The target is an Activator of Hsp90 ATPase homolog 1-like protein from Alphaproteobacteria, possibly a single domain of it. Its site includes the aromatic residues F52, Y56 and W59, a helical stretch from E127 to F136, the loop around E84 and the tail ending at I156.

Target sequence: MTELPKNYEEIIQVSASQEACFQAVATQMDKWWTRSTEGGLNGVGDKVTARFPPDYGFWTFEATSFERPNCIKMICTDAHHKVEGQPKEIDQEWLGTKIIWEFKTIGGKTEIKMTHEGLTPMLNCWEICLDGWNHFFKNSLKSFLCGEEPSPHVSI

Starting design, an 89-residue minibinder: SDEEIKRELLEYKNLREVIEAIARRHGEEKAEEVLRLAVDTVLSEDPEELVEEFVRALYELGLDAMYVSVAKVVLRKFVKEYRRRARRR

Computed backbone of the complex, before any changes:
Amino acid sequence: MTELPKNYEEIIQVSASQEACFQAVATQMDKWWTRSTEGGLNGVGDKVTARFPPDYGFWTFEATSFERPNCIKMICTDAHHKVEGQPKEIDQEWLGTKIIWEFKTIGGKTEIKMTHEGLTPMLNCWEICLDGWNHFFKNSLKSFLCGEEPSPHVSI
Amino acid sequence: SDEEIKRELLEYKNLREVIEAIARRHGEEKAEEVLRLAVDTVLSEDPEELVEEFVRALYELGLDAMYVSVAKVVLRKFVKEYRRRARRR
Repeated sequence: MTELPKNYEEIIQVSASQEACFQAVATQMDKWWTRSTEGGLNGVGDKVTARFPPDYGFWTFEATSFERPNCIKMICTDAHHKVEGQPKEIDQEWLGTKIIWEFKTIGGKTEIKMTHEGLTPMLNCWEICLDGWNHFFKNSLKSFLCGEEPSPHVSI
Repeated sequence: SDEEIKRELLEYKNLREVIEAIARRHGEEKAEEVLRLAVDTVLSEDPEELVEEFVRALYELGLDAMYVSVAKVVLRKFVKEYRRRARRR
């Protein structure tokens, strides 16, 4: 049995309340991930689309679990990732992958764990998407929740 | 030549967009500095150190990871292809 590749999984800790952290993921992706976010999550079956203008693509997610303020699970139902000079297979690599957001209060702080099931080093987009989540999840979301300036994607 | 390398680098839409945005927001001199760093990376015997410097420069100019990571990957690909061509001559 070959060793299974590890999914992207990272944890941040913030002083913002668990409810504020949940809300940031559910309906405020436009504040920390991309200014070109359409929709938001208020329950199972709701959809959100993260767009990356001018021409980097977009991903649409549907909530499959929505347990305020503890957990959001969402599955990628549409994917379009455009990178000049990279394998065409990148285009739909996120399709069918799942993102699991878990929120837990520990010692007066909130721990946010994000697991992207299916985003592994075996994907052609790994380097780009690893850098993306390290920037948007670990840095931008953390800054947003700490009252500092977030760094969402904006069109240039 | 350096000018030929610049022209070839700017044929990549992702790189051209980034360089043009830097020129608009930070001035032509800054855009030329960044482009020159990319050229130096292509010509370097050990390009990875300069790739890291290029990435850092882009983040310091306010670009987010979608722009920076794509530019990095494109630059690395160009370096690899350029070296392959050079060895065949």

All structures and binding effects here come from a prediction model, not from bench measurements. Each candidate is compared with the template, the best design so far, and substitutions are always in the binder.

The first candidate changes R to K at position 25, in helix 2, where the arginine only grazes target I156. The predicted effect is neutral. The lysine makes no lasting contact, so there was probably little to lose.

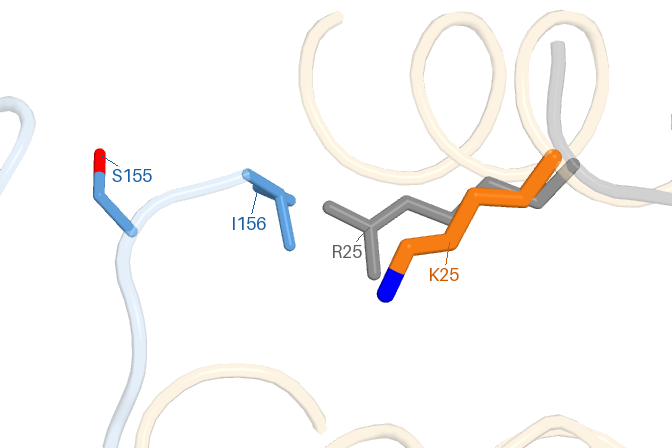
R to K at position 25 near target S155 and I156, with the old side chain gray, the new one orange and target residues blue. Dashes in these pictures mark polar contacts in a single prediction; some don't hold up in repeat predictions, and the text doesn't count them.

Next come D to T at position 64, V to L at 70 and R to K at 76. The aspartate, in a loop, lies against target H135, F136 and H153 and hydrogen-bonds to H153. In helix 5, the valine touches target Y56, V83 and I128, and the arginine pairs with E127. Predicted binding is weaker. The leucine and lysine keep the old partners, but the threonine loses H153, making it a plausible, unproven culprit.

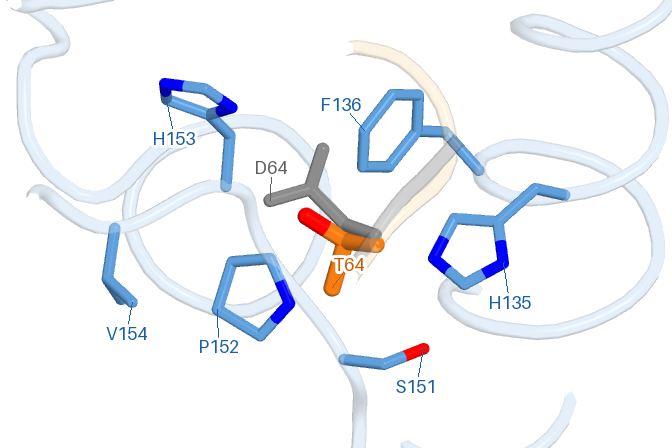
D to T at position 64, with target H135, F136 and S151 to V154.

Changing D to M at position 64 alone probes that same histidine-flanked spot. This candidate is predicted to bind much more weakly. The methionine touches target H153 and V154 but loses H135, F136 and the hydrogen bond, suggesting that a short, polar acceptor suits the spot better than a greasy chain.

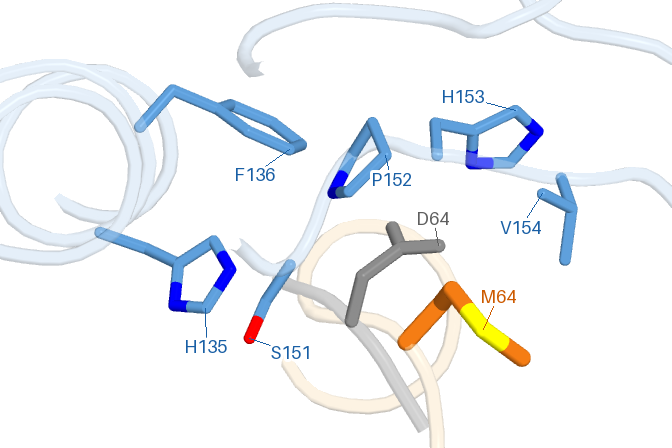
D to M at position 64, with target H135, F136 and S151 to V154.

Another candidate combines K to R at position 13, S to L at 69 and K to R at 72. Binder K13 forms a salt bridge with target D55, S69 touches I128 and hydrogen-bonds to D131, and K72 bridges E127 and D131. The predicted effect is strongly negative. Position 13 keeps its contacts, but the leucine retains only packing on D131, and the arginine at 72 loses E127. Hydrophobic bulk beside a carboxylate may be part of the problem.

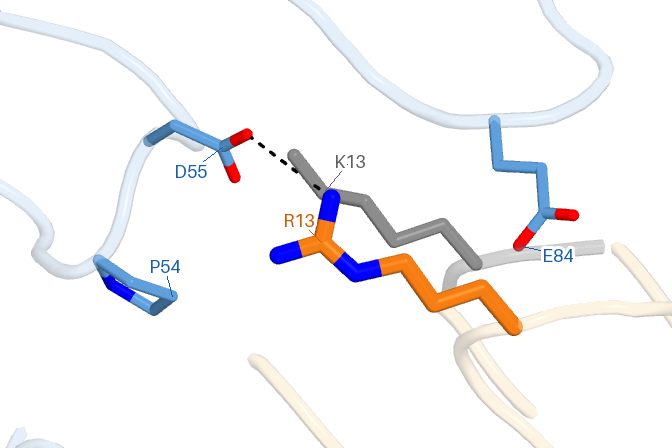
K to R at position 13, with target P54, D55 and E84.

Y to R at position 67 replaces a helix 5 ring that rests on target Y56, H153 and I156 and hydrogen-bonds to H153 and nearby backbone. Predicted binding is essentially unchanged. The arginine still lies against Y56 and H153 and bonds to the backbone of V154 and S155, so a long hydrogen-bond donor can apparently stand in.

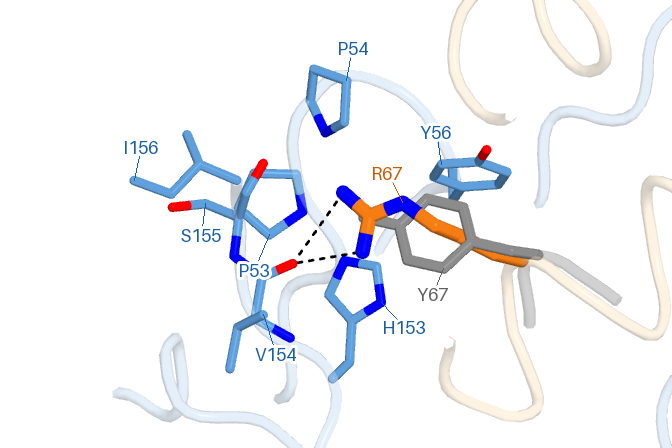
Y to R at position 67, with target P53, P54, Y56 and H153 to I156.

Now K to R at position 13 joins N to L at 14 and S to W at 69. The lysine pairs with target D55, the asparagine touches Y56 and bonds to the E84 backbone, and the serine sits against I128 and D131. The set is predicted to weaken binding severely. No reliable bound structure emerges, so crowding by the tryptophan is only a guess.

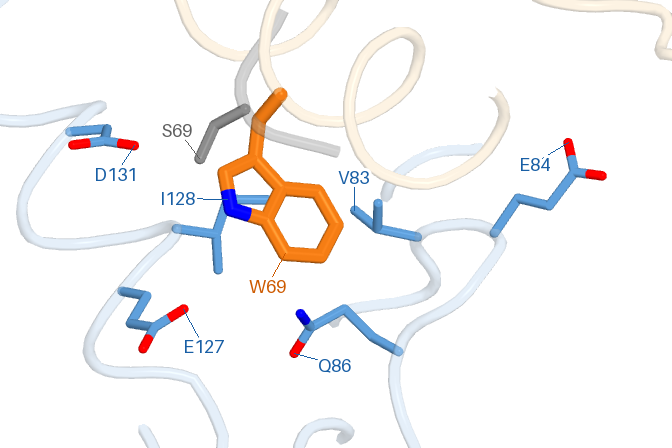
S to W at position 69, with target V83, E84, Q86, E127, I128 and D131.

S to A at position 69 removes just the hydroxyl that bonds to target D131. This is predicted to be neutral. The alanine still touches I128, and binder K72 loses its bridge to E127 with no evident net cost. Small size seems to matter more at 69 than the hydrogen bond.

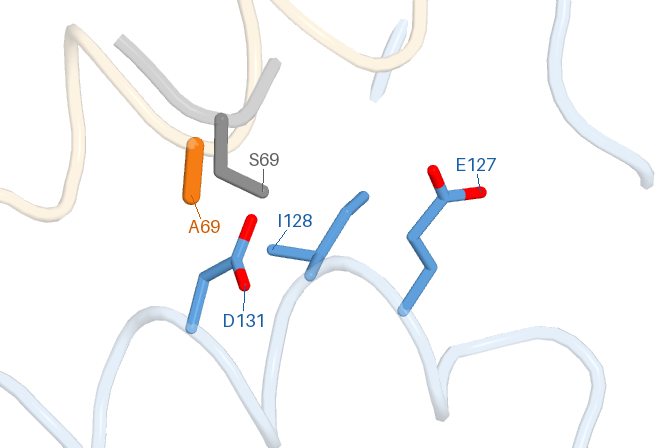
S to A at position 69, with target E127, I128 and D131.

The following candidate has E to Y at position 11, D to Y at 64 and A to T at 65. The glutamate, in helix 1, brushes target E84, the aspartate bonds to H153, and the alanine rests on H135. Predicted binding is far weaker. The complex is too uncertain to read, though losing the aspartate was also costly on its own.

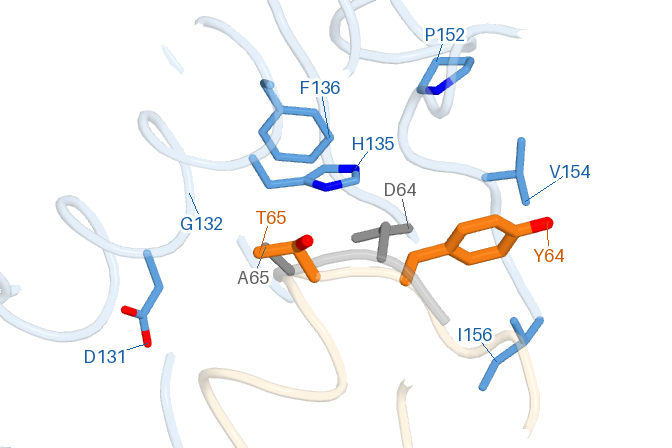
D to Y at position 64 and A to T at 65, with target residues including H135 and F136.

A to P at position 65 alters the helix 5 residue resting on target H135. The substitution is predicted to be deleterious. Proline touches more of the target, adding D131, G132 and F136, but binder D64 loses H135. The rigid ring may disturb how the neighboring loop sits.

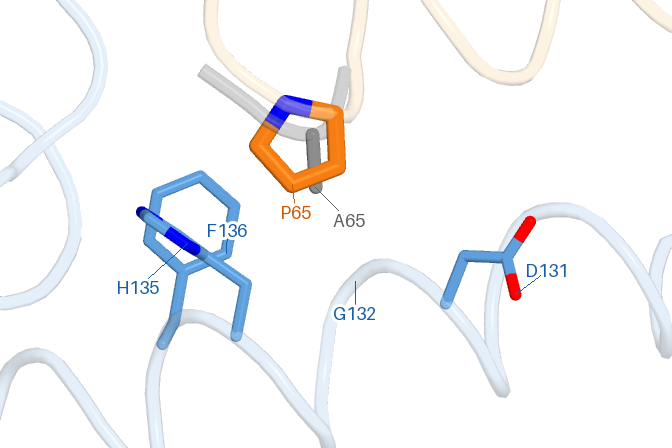
A to P at position 65, with target D131, G132, H135 and F136.

Then come E to D at position 45, M to F at 66 and Y to V at 67. The glutamate is in a loop with no stable target contact, the methionine nestles among target F52, Y56, W59 and H153, and the tyrosine grips Y56 and the tail. The candidate is predicted to bind more weakly. The phenylalanine reaches additional residues, but both it and the valine lose H153, and the valine cannot replace the tyrosine's hydrogen bonds. Either substitution could be responsible.

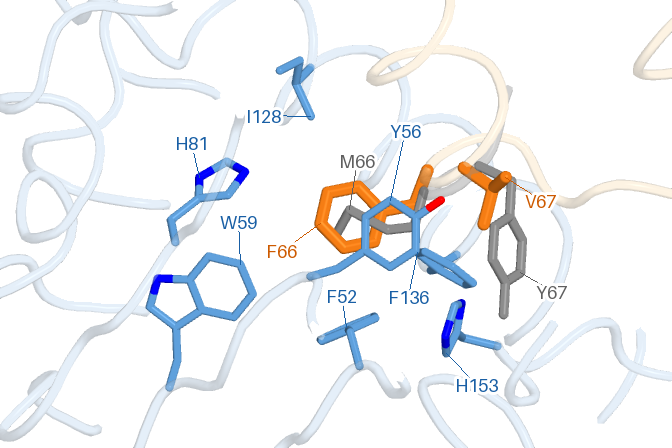
M to F at position 66 and Y to V at 67, with target residues including F52, Y56, W59 and H153.

E to W at position 17 replaces a helix 2 carboxylate lying close to target D55. Predicted binding is stronger. The indole lies against P54, D55 and Y56, probably both relieving charge repulsion and covering a ring-rich surface, although binder K13 loses its salt bridge. This becomes the template.

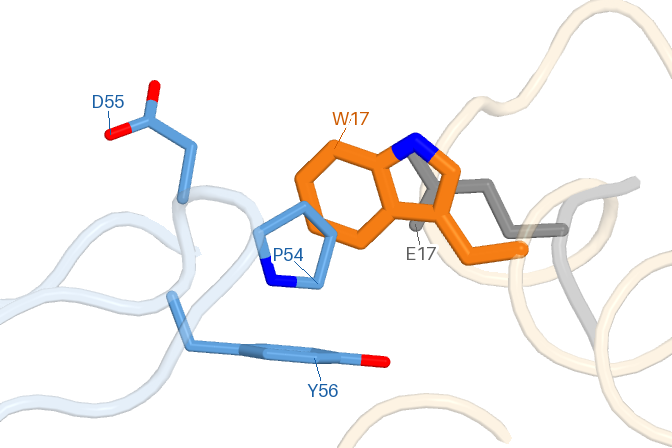
E to W at position 17, with target P54, D55 and Y56.

On that template, W to Q at position 17 comes with S to H at 69 and R to M at 76. The old residues contact target P54 to Y56, I128 and D131, and E127, respectively. The predicted effect is sharply negative. The glutamine hardly reaches its patch, the histidine keeps D131 but loses I128, and the methionine gives up the salt bridge. Each loss could contribute.

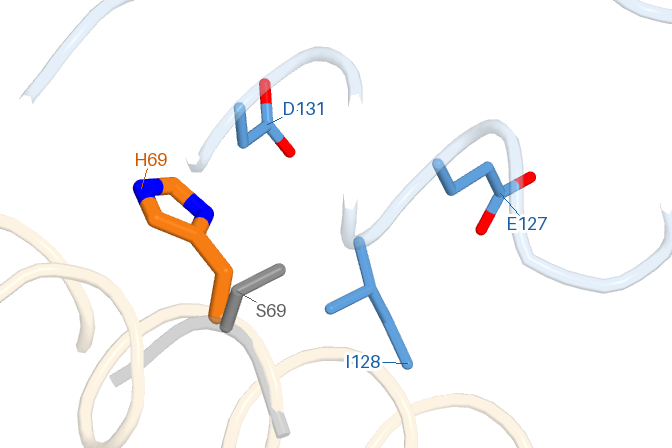
S to H at position 69, with target E127, I128 and D131.

Y to D at position 67, K to N at 72 and V to A at 73 all fall in helix 5. The tyrosine touches target Y56, H153 and I156, the lysine pairs with E127 and D131, and the valine meets Q86, E127 and I128. Predicted binding is much weaker. The aspartate bonds to Y56 but loses H153, the asparagine forms no salt bridges, and the alanine keeps only I128. These shorter side chains likely leave too little grip.

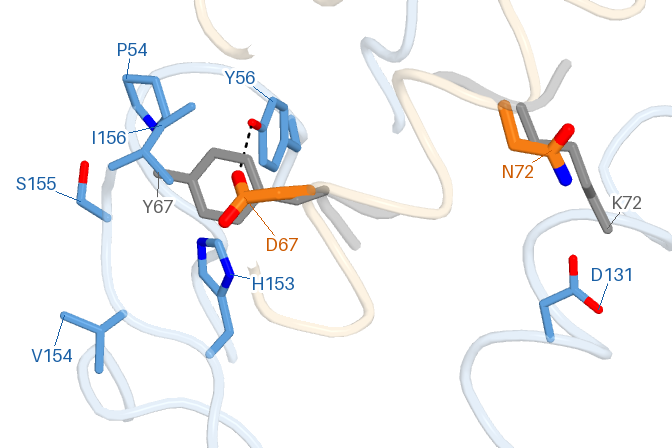
Y to D at position 67 and K to N at 72, with target residues including Y56, D131 and H153.

Another set is N to Q at position 14, R to F at 24 and V to T at 70. The asparagine bonds to the backbone of target E84, the arginine touches I156 and bonds to its backbone, and the valine meets Y56, V83 and I128. Together they are predicted to strengthen binding. The glutamine touches Y56, V83 and E84 and bonds to the K82 and E84 backbone. The phenylalanine rests on I156, the threonine keeps only Y56, and binder R25 now bonds to the tail. Glutamine's longer reach is an appealing explanation, but it is not isolated. All three enter the template.

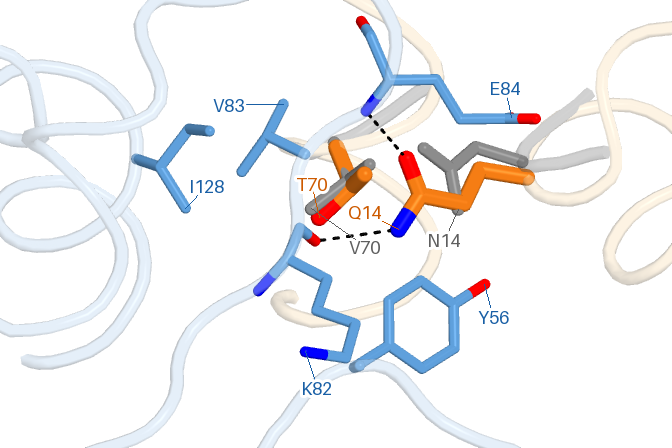
N to Q at position 14 and V to T at 70, with target Y56, K82 to E84 and I128.

L to G at position 15, V to I at 18 and V to I at 74 involve residues that only skim target E84, Y56 and E84, respectively. This candidate is predicted to bind more weakly. The replacements remain marginal, while binder Q14 loses V83 and R25 loses its bonds to the tail. Glycine may loosen helix 2, though the contacts do not establish that.

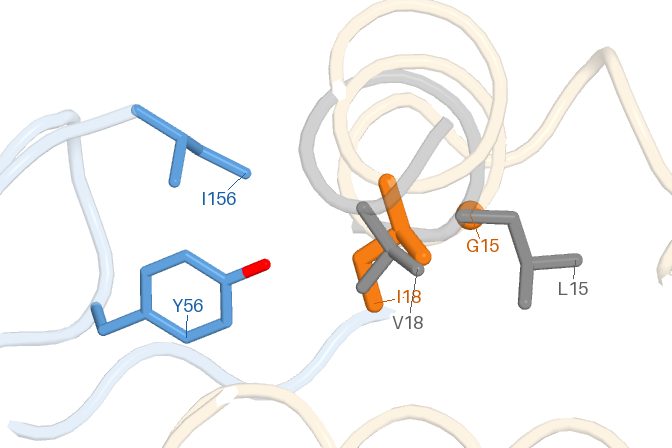
V to I at position 18 and L to G at 15, with target Y56 and I156.

A to Y at position 21 is paired with K to Y at 72 and V to A at 73. The alanine is just within reach of target I156, the lysine bridges E127 and D131, and the valine touches Q86 and I128. The combination is predicted to be highly deleterious. The model finds no convincing placement, and losing the positive charge at 72 is one possible cause.

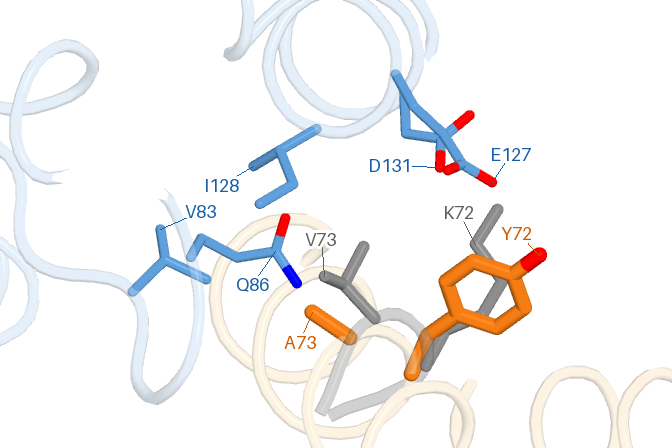
V to A at position 73 and K to Y at 72, overlaid on the template's pose, with target V83, Q86, E127, I128 and D131.

K to Y at position 13 comes with F to I at 24 and K to H at 72. Here the backbone of binder K13 bonds to target E84, the phenylalanine touches I156, and K72 pairs with E127 and D131. Predicted binding is far weaker. Without a dependable bound structure the cause stays open, but a short, mostly uncharged histidine seems a poor partner for those carboxylates.

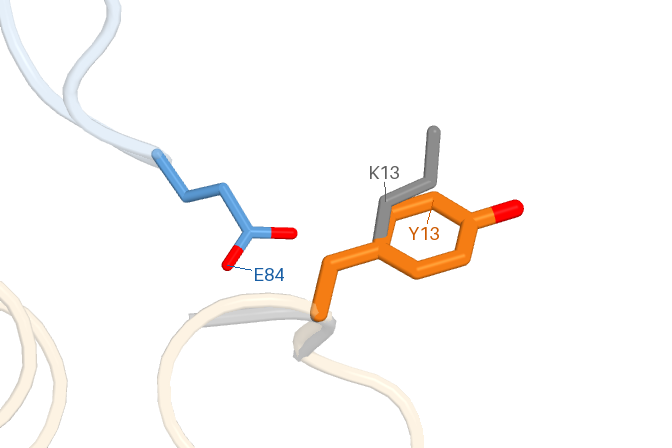
K to Y at position 13, overlaid on the template's pose, with target E84.

The best design carries N to Q at position 14, E to W at 17, R to F at 24 and V to T at 70. It is predicted to bind more tightly than the start, with a confidently modelled interface.

Final sequence: SDEEIKRELLEYKQLRWVIEAIAFRHGEEKAEEVLRLAVDTVLSEDPEELVEEFVRALYELGLDAMYVSTAKVVLRKFVKEYRRRARRR

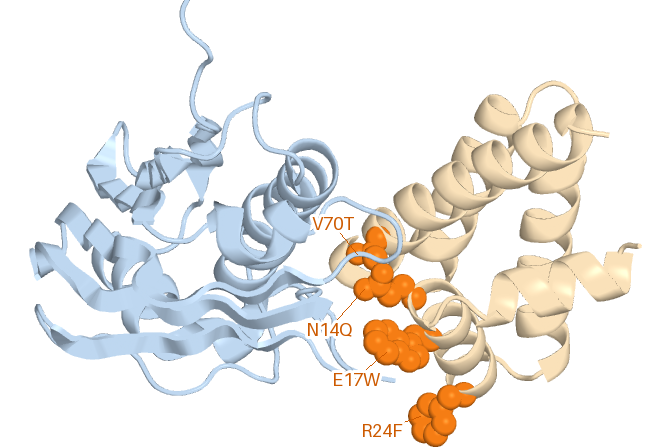
The final complex, with the target pale blue, the binder pale orange and side chains that differ from the start as orange spheres.

For this target, the predictions favor a binder that engages the site through helices 2 and 5 and the loop at position 64. The clearest preferences are tryptophan over glutamate at 17, against target P54 to Y56, and aspartate at 64, beside target H135 and H153. Position 67 accepts tyrosine or arginine, both able to pack and donate hydrogen bonds, while 69 accepts a small serine or alanine. Binder Q14, F24 and T70 are favored as a group.

With less direct evidence, the predictions also favor keeping binder M66 in the target's aromatic pocket, V73 against I128, and K72 and R76 facing the acidic E127 and D131 patch. They argue against methionine at 64 and proline at 65, and, from combined substitutions only, against bulk at 69, short side chains at 67, replacing K72 and glycine within helix 2.